Engineer: The target is the UPF0235 protein RSPPHO_01824 from Alphaproteobacteria, or possibly one domain of it: MIPPASGALPWSVHEDGVWIAVRVTPKARRVGVTGLAREADGTLVLKAGVSAPPEDGKANAALVELLAKSWGVPKRDVTVIQGLTDRRKVVRLAGAVPQVLERLGPWFEALPRL

The starting design is a 66-residue minibinder: MSEAERRLAMAIYLIYGYRFAKGNRAVIVELAKENGFSEREARELLREVEREVARRERAARRKASR

Predicted structure:
Amino acid sequence: MIPPASGALPWSVHEDGVWIAVRVTPKARRVGVTGLAREADGTLVLKAGVSAPPEDGKANAALVELLAKSWGVPKRDVTVIQGLTDRRKVVRLAGAVPQVLERLGPWFEALPRL
Amino acid sequence: MSEAERRLAMAIYLIYGYRFAKGNRAVIVELAKENGFSEREARELLREVEREVARRERAARRKASR
């Protein structure tokens, strides 16, 4: 298992779907997807704020709900698979990869570059 | 997944990578190679990607020019 491998994209293709690099802000005043940002190490990440606190998986559950709603997919298809206790996370959108990519591509292109 | 399905998924992945990398061809070749394609296959994919991105951009311009 690998995180999104390239600094060129916030996502990578895997047999189980598409993996997205995310930086989450718990207890955020503005809830929602903020945009795409480049981290200090060159990695491109999706930034999102949730009002939930970081403890006990609450921020993870809120992130899953936010992203599933934003992508128009069932929550069961969205999983935090890495970084369960870190603000830098990997989220998987499960599904047939060509269909998942065509859903995510335009959505990512519409995001602000921070 | 079949080889054809894997290649289709890679082509779509690279279409969006090309746009994010602002047409940096070397980045696209490296992304394909990181995903198990030979350099020859990666260059063939790059040409297909360039055509498809251009096709999509033409279609988007037609919709925007009402």

How does it sit on the target?

Analyst: All the structures here come from models, and every effect on binding is computed from those interfaces rather than measured. The binder has three helices, and the first makes most of the contacts. Its Leu8, Ala9 and Ile12 lie along a target helix, on the patch formed by Val97, Pro98, Leu101 and Glu102. Binder Tyr13 meets target Leu9, Trp11 and Val13, while binder Tyr16 hydrogen-bonds to target Glu102. Farther along, binder Phe20 reaches a mostly hydrophobic group that includes target Leu9, Leu36 and Phe108.

From helix 2, binder Leu31 also rests on target Leu9. Salt bridges join binder Arg19 to target Glu109, and binder Arg56, in helix 3, to target Glu102.

Engineer: The first candidate has A9E in helix 1 and A59R in helix 3. How does it fare?

Analyst: The pair is predicted to be harmless but no improvement, so the starting design remains the current lead. Binder Ala9 sits against target Val97 and Pro98, whereas the glutamate only grazes Val97. Position 59 makes no lasting contact either way. Binder Leu8 also loses Pro98, but binder Tyr16 picks up target Leu101 and binder Phe20 adds target Pro10 and Trp11, which may compensate.

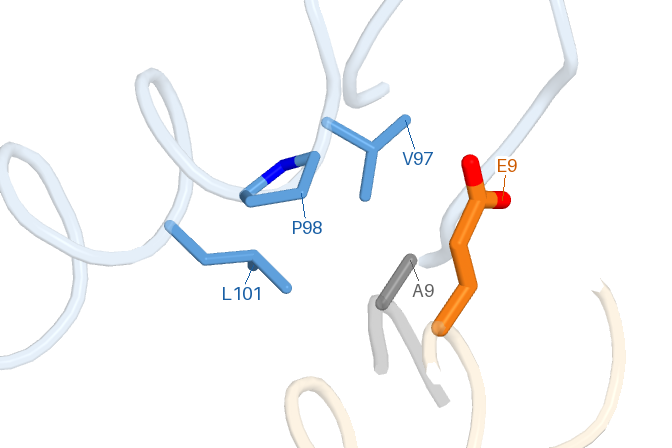
A9E beside target Val97, Pro98 and Leu101, with the old side chain gray, the new one orange and target residues blue. These views use one predicted model apiece and draw its polar contacts as dashes; a bond that most other predictions lack is treated as absent in the text.

Engineer: What about L31P with E34R, both in helix 2?

Analyst: That is predicted to be harmful. In the current lead, Leu31 contacts target Leu9, and Glu34 brushes target Ala5 and Ser6. The altered binder cannot be placed reliably. Proline lacks the backbone hydrogen that a helix needs, so it is a plausible cause, though the charge reversal could contribute.

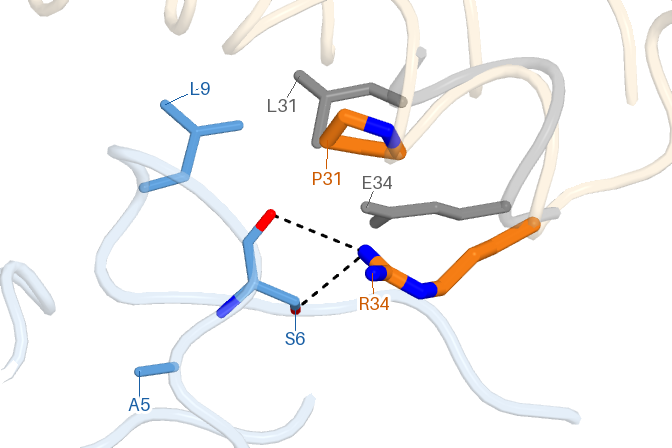
L31P and E34R, with target Ala5, Ser6 and Leu9.

Engineer: And L31Y, combined with G17A in helix 1?

Analyst: These replacements are predicted to be neutral, and neither is kept. Alanine at 17 only skims target Leu9, as glycine does. Binder Tyr31 gives up Leu9 for Pro4 and Ala5 near the target's N-terminus, apparently an even trade.

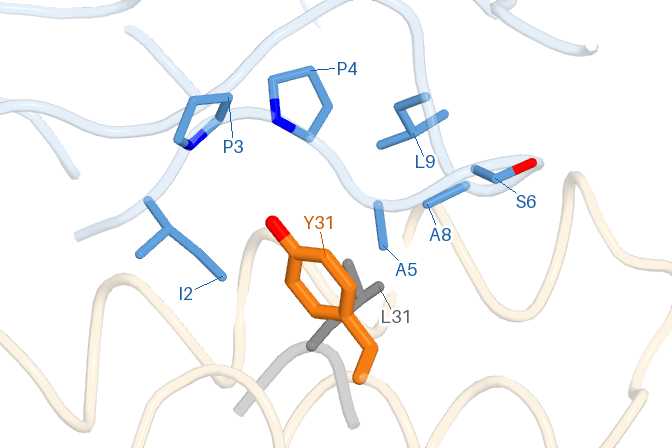
L31Y among target residues including Pro4, Ala5 and Leu9.

Engineer: Suppose helix 1 takes both Y13N and G17F.

Analyst: The prediction is harmless, with no gain, so the current lead stands. Binder Tyr13 covers target Leu9, Trp11 and Val13; the smaller asparagine keeps Val13 and hydrogen-bonds to Trp11. Meanwhile binder Phe17 settles against target Ala8 and Leu9. The new ring may make up for the one removed.

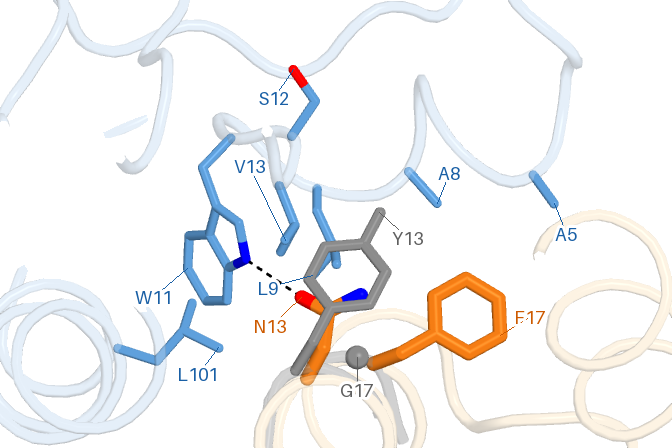
Y13N and G17F near target Ala8, Leu9, Trp11 and Val13.

Engineer: What does M10I, also in helix 1, do alone?

Analyst: It is predicted to be very helpful, and this candidate becomes the current lead. Binder Met10 has no consistent partner, but isoleucine rests against Val13 on a target strand. A compact, less flexible hydrophobic side chain probably holds that nonpolar contact more readily than methionine can.

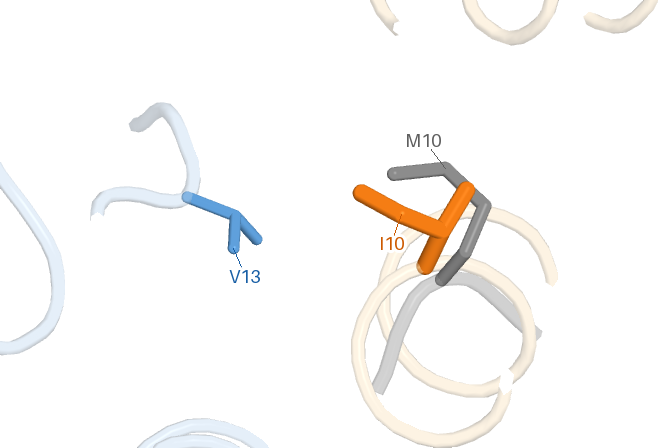
M10I beside target Val13.

Engineer: With Ile10 in place, how about G17I?

Analyst: This one is predicted to be severely harmful. Binder Gly17 lies just within reach of target Leu9, and with isoleucine no dependable binding arrangement emerges. Size alone is a poor explanation, since phenylalanine is tolerated alongside Y13N. Branching next to the backbone may cause crowding, particularly with binder Tyr13 still present.

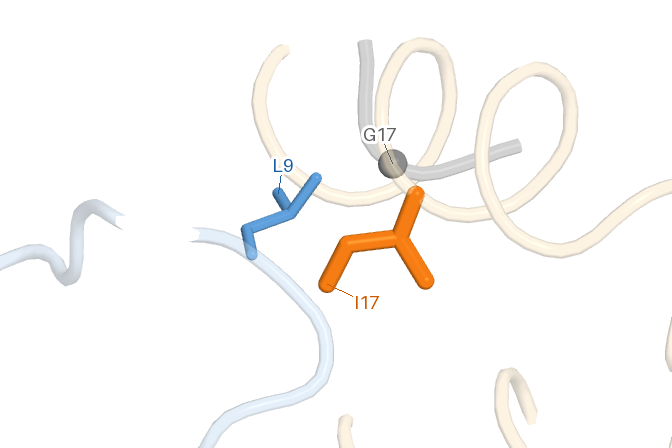
G17I beside target Leu9.

Engineer: How does V27D in helix 2 compare with the current lead?

Analyst: It is predicted to be strongly harmful as well. Binder Val27 has only a glancing contact with target Ala8, yet aspartate leaves the binder's position uncertain. So slight a contact doesn't explain the result. Aspartate is a poor helix former, and its charge might disturb the binder's own fold.

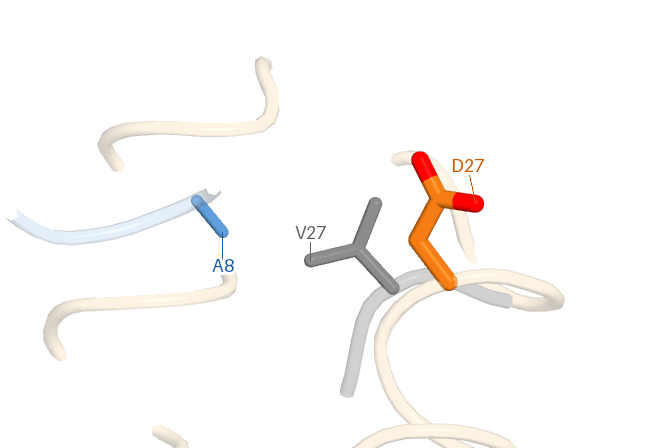
V27D near target Ala8.

Engineer: Back in helix 1, what happens with Y16R?

Analyst: The replacement is predicted to be harmful. Binder Tyr16 lies across target Trp11, Glu102, Gly105, Pro106 and Glu109. Arginine keeps Gly105 and Pro106, adds Leu101 and forms salt bridges with both glutamates, but loses Trp11. Elsewhere binder Val27 gains target Ala8, while binder Ile10 and Glu34 lose target Val13 and Ala5, respectively. A flat ring seems to suit this surface better than a complementary charge.

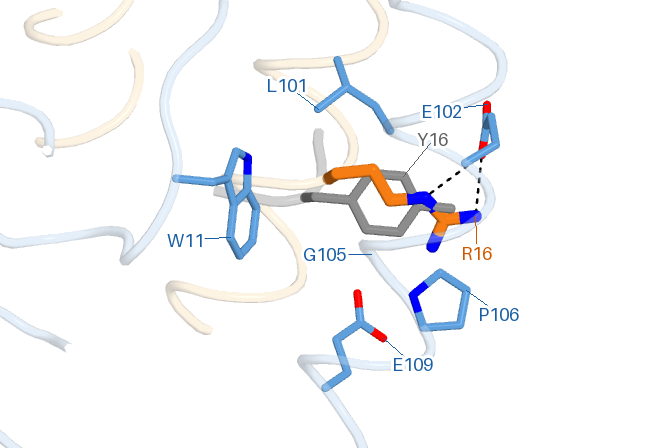
Y16R with target Trp11, Leu101, Glu102, Gly105, Pro106 and Glu109.

Engineer: And F20M, one turn farther along?

Analyst: Methionine is predicted to be helpful and joins the current lead. It keeps the ring's contacts with target Leu9, Pro10, Trp11 and Phe108, drops Leu36 and Leu44, and hydrogen-bonds through its backbone to target Arg113. Binder Tyr13 gains a hydrogen bond to the backbone of Trp11, and binder Met1 and Glu5 reach target Val97 and Pro98, although binder Leu31 leaves target Pro4. A slimmer side chain may let the whole helix settle better.

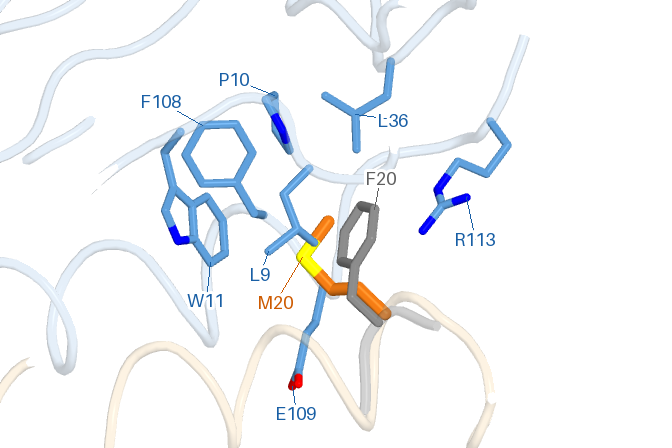
F20M among target residues including Leu9, Trp11, Phe108 and Arg113.

Engineer: What if Y16F comes with E50L in helix 3?

Analyst: Together they are predicted to be helpful, and both carry forward. Binder Phe16 touches the same target residues as tyrosine, without the hydrogen bond to Glu102, so that bond appears dispensable. Position 50 has no stable target contact before or after, and binder Glu34 loses a hydrogen bond to the backbone of target Ala5. These contacts don't account for the gain, and neither replacement can be credited alone.

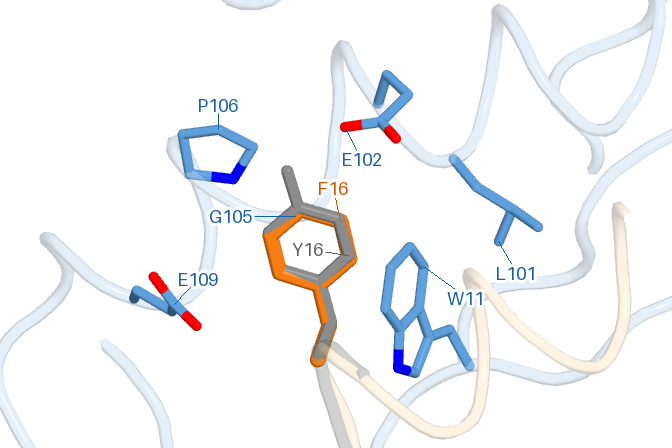
Y16F with target Trp11, Leu101, Glu102, Gly105, Pro106 and Glu109.

Engineer: How about N24D, in the loop after helix 1?

Analyst: It is predicted to make no real difference and is not adopted. Neither asparagine nor aspartate engages the target steadily, which probably explains why the added charge is tolerated.

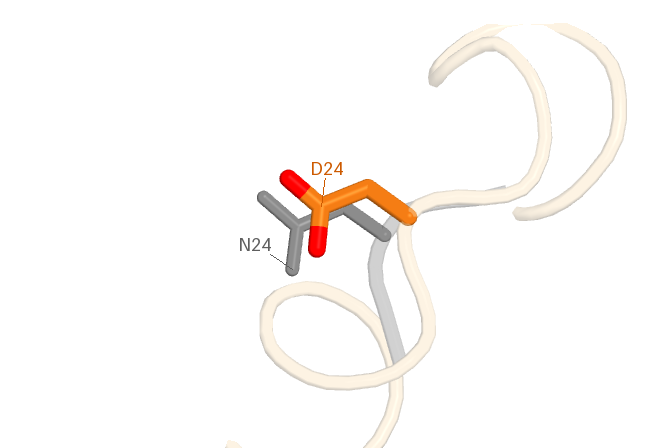
N24D, with no target residue close enough to be drawn.

Engineer: What comes of A21N in helix 1 plus I28T in helix 2?

Analyst: The combination is predicted to be helpful and becomes the current lead. Where binder Ala21 has no regular partner, asparagine touches target Ala8 and hydrogen-bonds to its backbone. Position 28 still makes no steady contact. Binder Leu31 adds target Pro4 and Ala8, and binder Met20 adds target Glu109. An amide plausibly suits the backbone of this target loop, though Thr28 may share the credit.

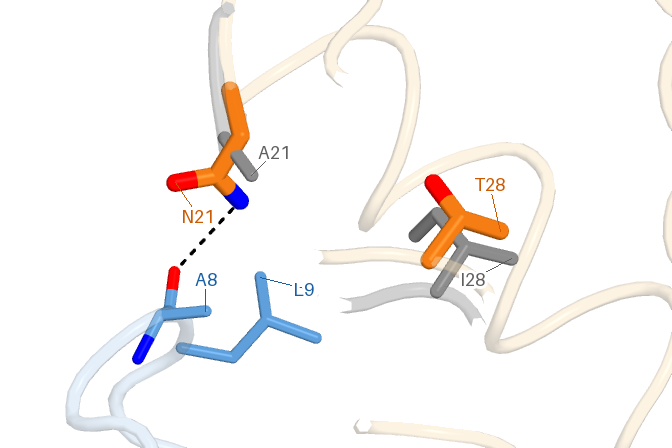
A21N and I28T, with target Ala8 and Leu9.

Engineer: What is the effect of I12R, in the middle of helix 1?

Analyst: That is predicted to be highly harmful. Binder Ile12 fits against target Pro98, Leu101 and Glu102, and the arginine version yields no trustworthy complex. Despite the nearby glutamate, this spot seems to need nonpolar packing, which even glutamate's carbon stem can support.

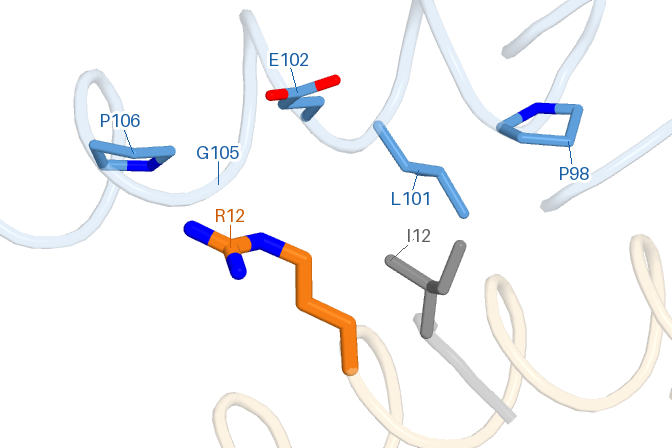
I12R near target Pro98, Leu101, Glu102, Gly105 and Pro106.

Engineer: Returning to position 20, how does M20A do?

Analyst: Alanine is predicted to be harmless, though the current lead keeps methionine. Binder Met20 contacts target Leu9, Phe108, Glu109 and Arg113, while alanine merely brushes Leu9 and Arg113. Binder Arg19, Leu31 and Glu34 also lose some packing. This suggests that methionine's advantage over phenylalanine owes more to removing the ring than to its own contacts.

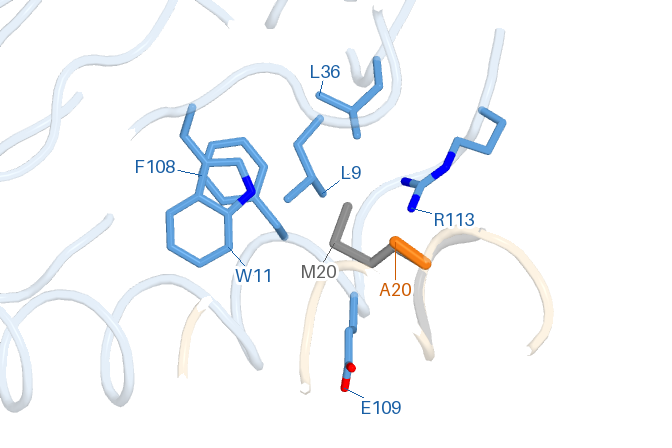
M20A among target residues including Leu9, Phe108, Glu109 and Arg113.

Engineer: And I12L, paired with E48Y in helix 3?

Analyst: The prediction for this pair is harmful. Leucine still meets target Pro98, Leu101 and Glu102, and position 48 has no lasting contact in either form. However, binder Ile10 loses target Val13, and binder Tyr13 loses target Ser12 and its hydrogen bond to Trp11. Leucine's different shape may shift the helix away from the target strand, but an effect of Tyr48 cannot be excluded.

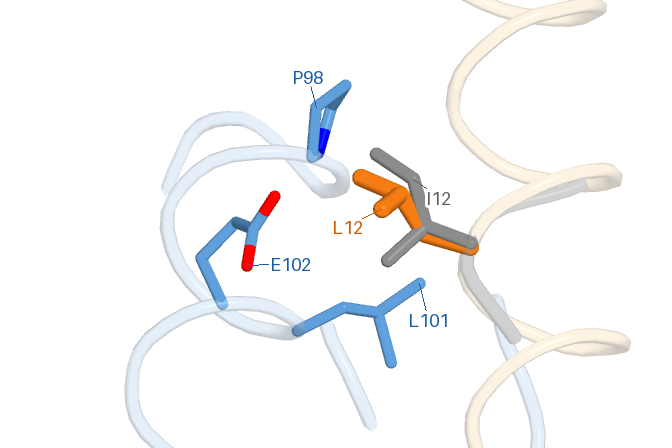
I12L beside target Pro98, Leu101 and Glu102.

Engineer: What about I12E on its own?

Analyst: Glutamate is predicted to be very harmful. In place of isoleucine's fit against target Pro98, Leu101 and Glu102, there is no convincing placement of the binder. The likely costs are burying a charge and setting it beside another acid.

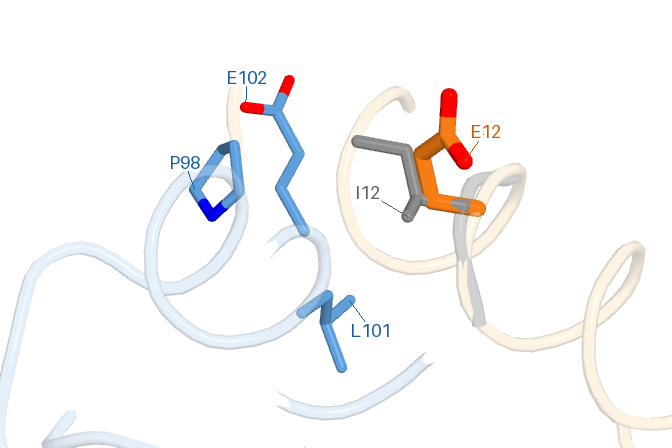
I12E beside target Pro98, Leu101 and Glu102.

Engineer: How does I12K fare with R6M, near the start of the same helix?

Analyst: This candidate is predicted to be harmful by a wide margin. Binder Lys12 forms a salt bridge with target Glu102 but gives up isoleucine's packing. Binder Arg6 only grazes target Val13, whereas Met6 lies on target Val97 and Pro98. Binder Met1 moves from target Glu15 and Val97 to Pro98, and binder Phe16 adds target Leu9 and Phe108. The two replacements aren't separated here, but the result agrees with the other charged residues at 12.

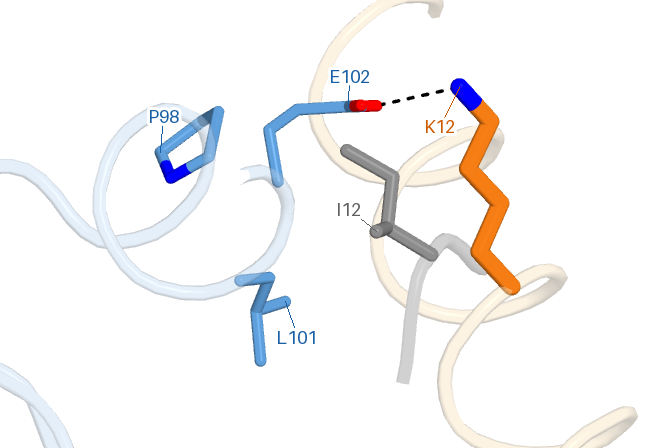
I12K beside target Pro98, Leu101 and Glu102.

Engineer: Which design is best overall?

Analyst: The current lead, carrying M10I, Y16F, F20M, A21N, I28T and E50L, is predicted to bind far better than the start, and its interface is modelled with confidence. Its sequence is: MSEAERRLAIAIYLIFGYRMNKGNRAVTVELAKENGFSEREARELLREVLREVARRERAARRKASR

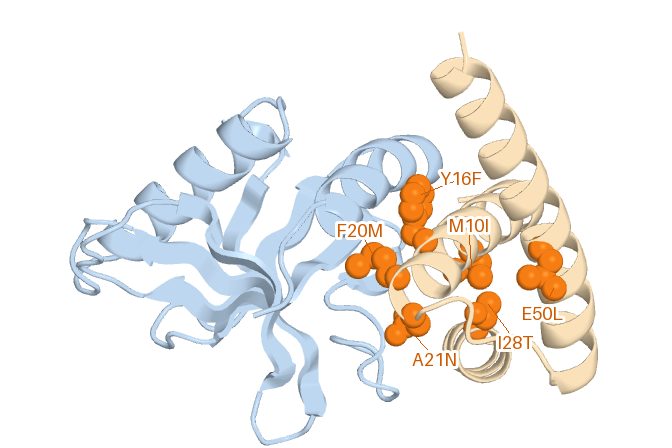
The whole final complex, with the target pale blue, the binder pale orange and side chains that differ from the start as orange spheres.

Engineer: So what does this target want from a binder?

Analyst: The predictions favor a largely hydrophobic face on helix 1, spanning the target helix from Val97 to Glu109 and the strand bearing Trp11 and Val13. On the binder, they favor isoleucine at 10 against target Val13, isoleucine at 12 against target Pro98 and Leu101, and an aromatic ring at 16, which needs no hydroxyl. Binder Tyr13 reaches both helix and strand, although asparagine is tolerated there together with Phe17. At 20, methionine is preferred to phenylalanine, and alanine does about as well as methionine. Binder Asn21, favored in combination with Thr28, offers a hydrogen bond to the target's N-terminal loop.

The predictions disfavor either charge at binder position 12, arginine at 16, isoleucine at 17, aspartate at 27, and the pairs L31P with E34R and I12L with E48Y. Target Glu102 and Glu109 already have partners in binder Arg56 and Arg19, and the favored design keeps those salt bridges while leaving positions 12 and 16 nonpolar.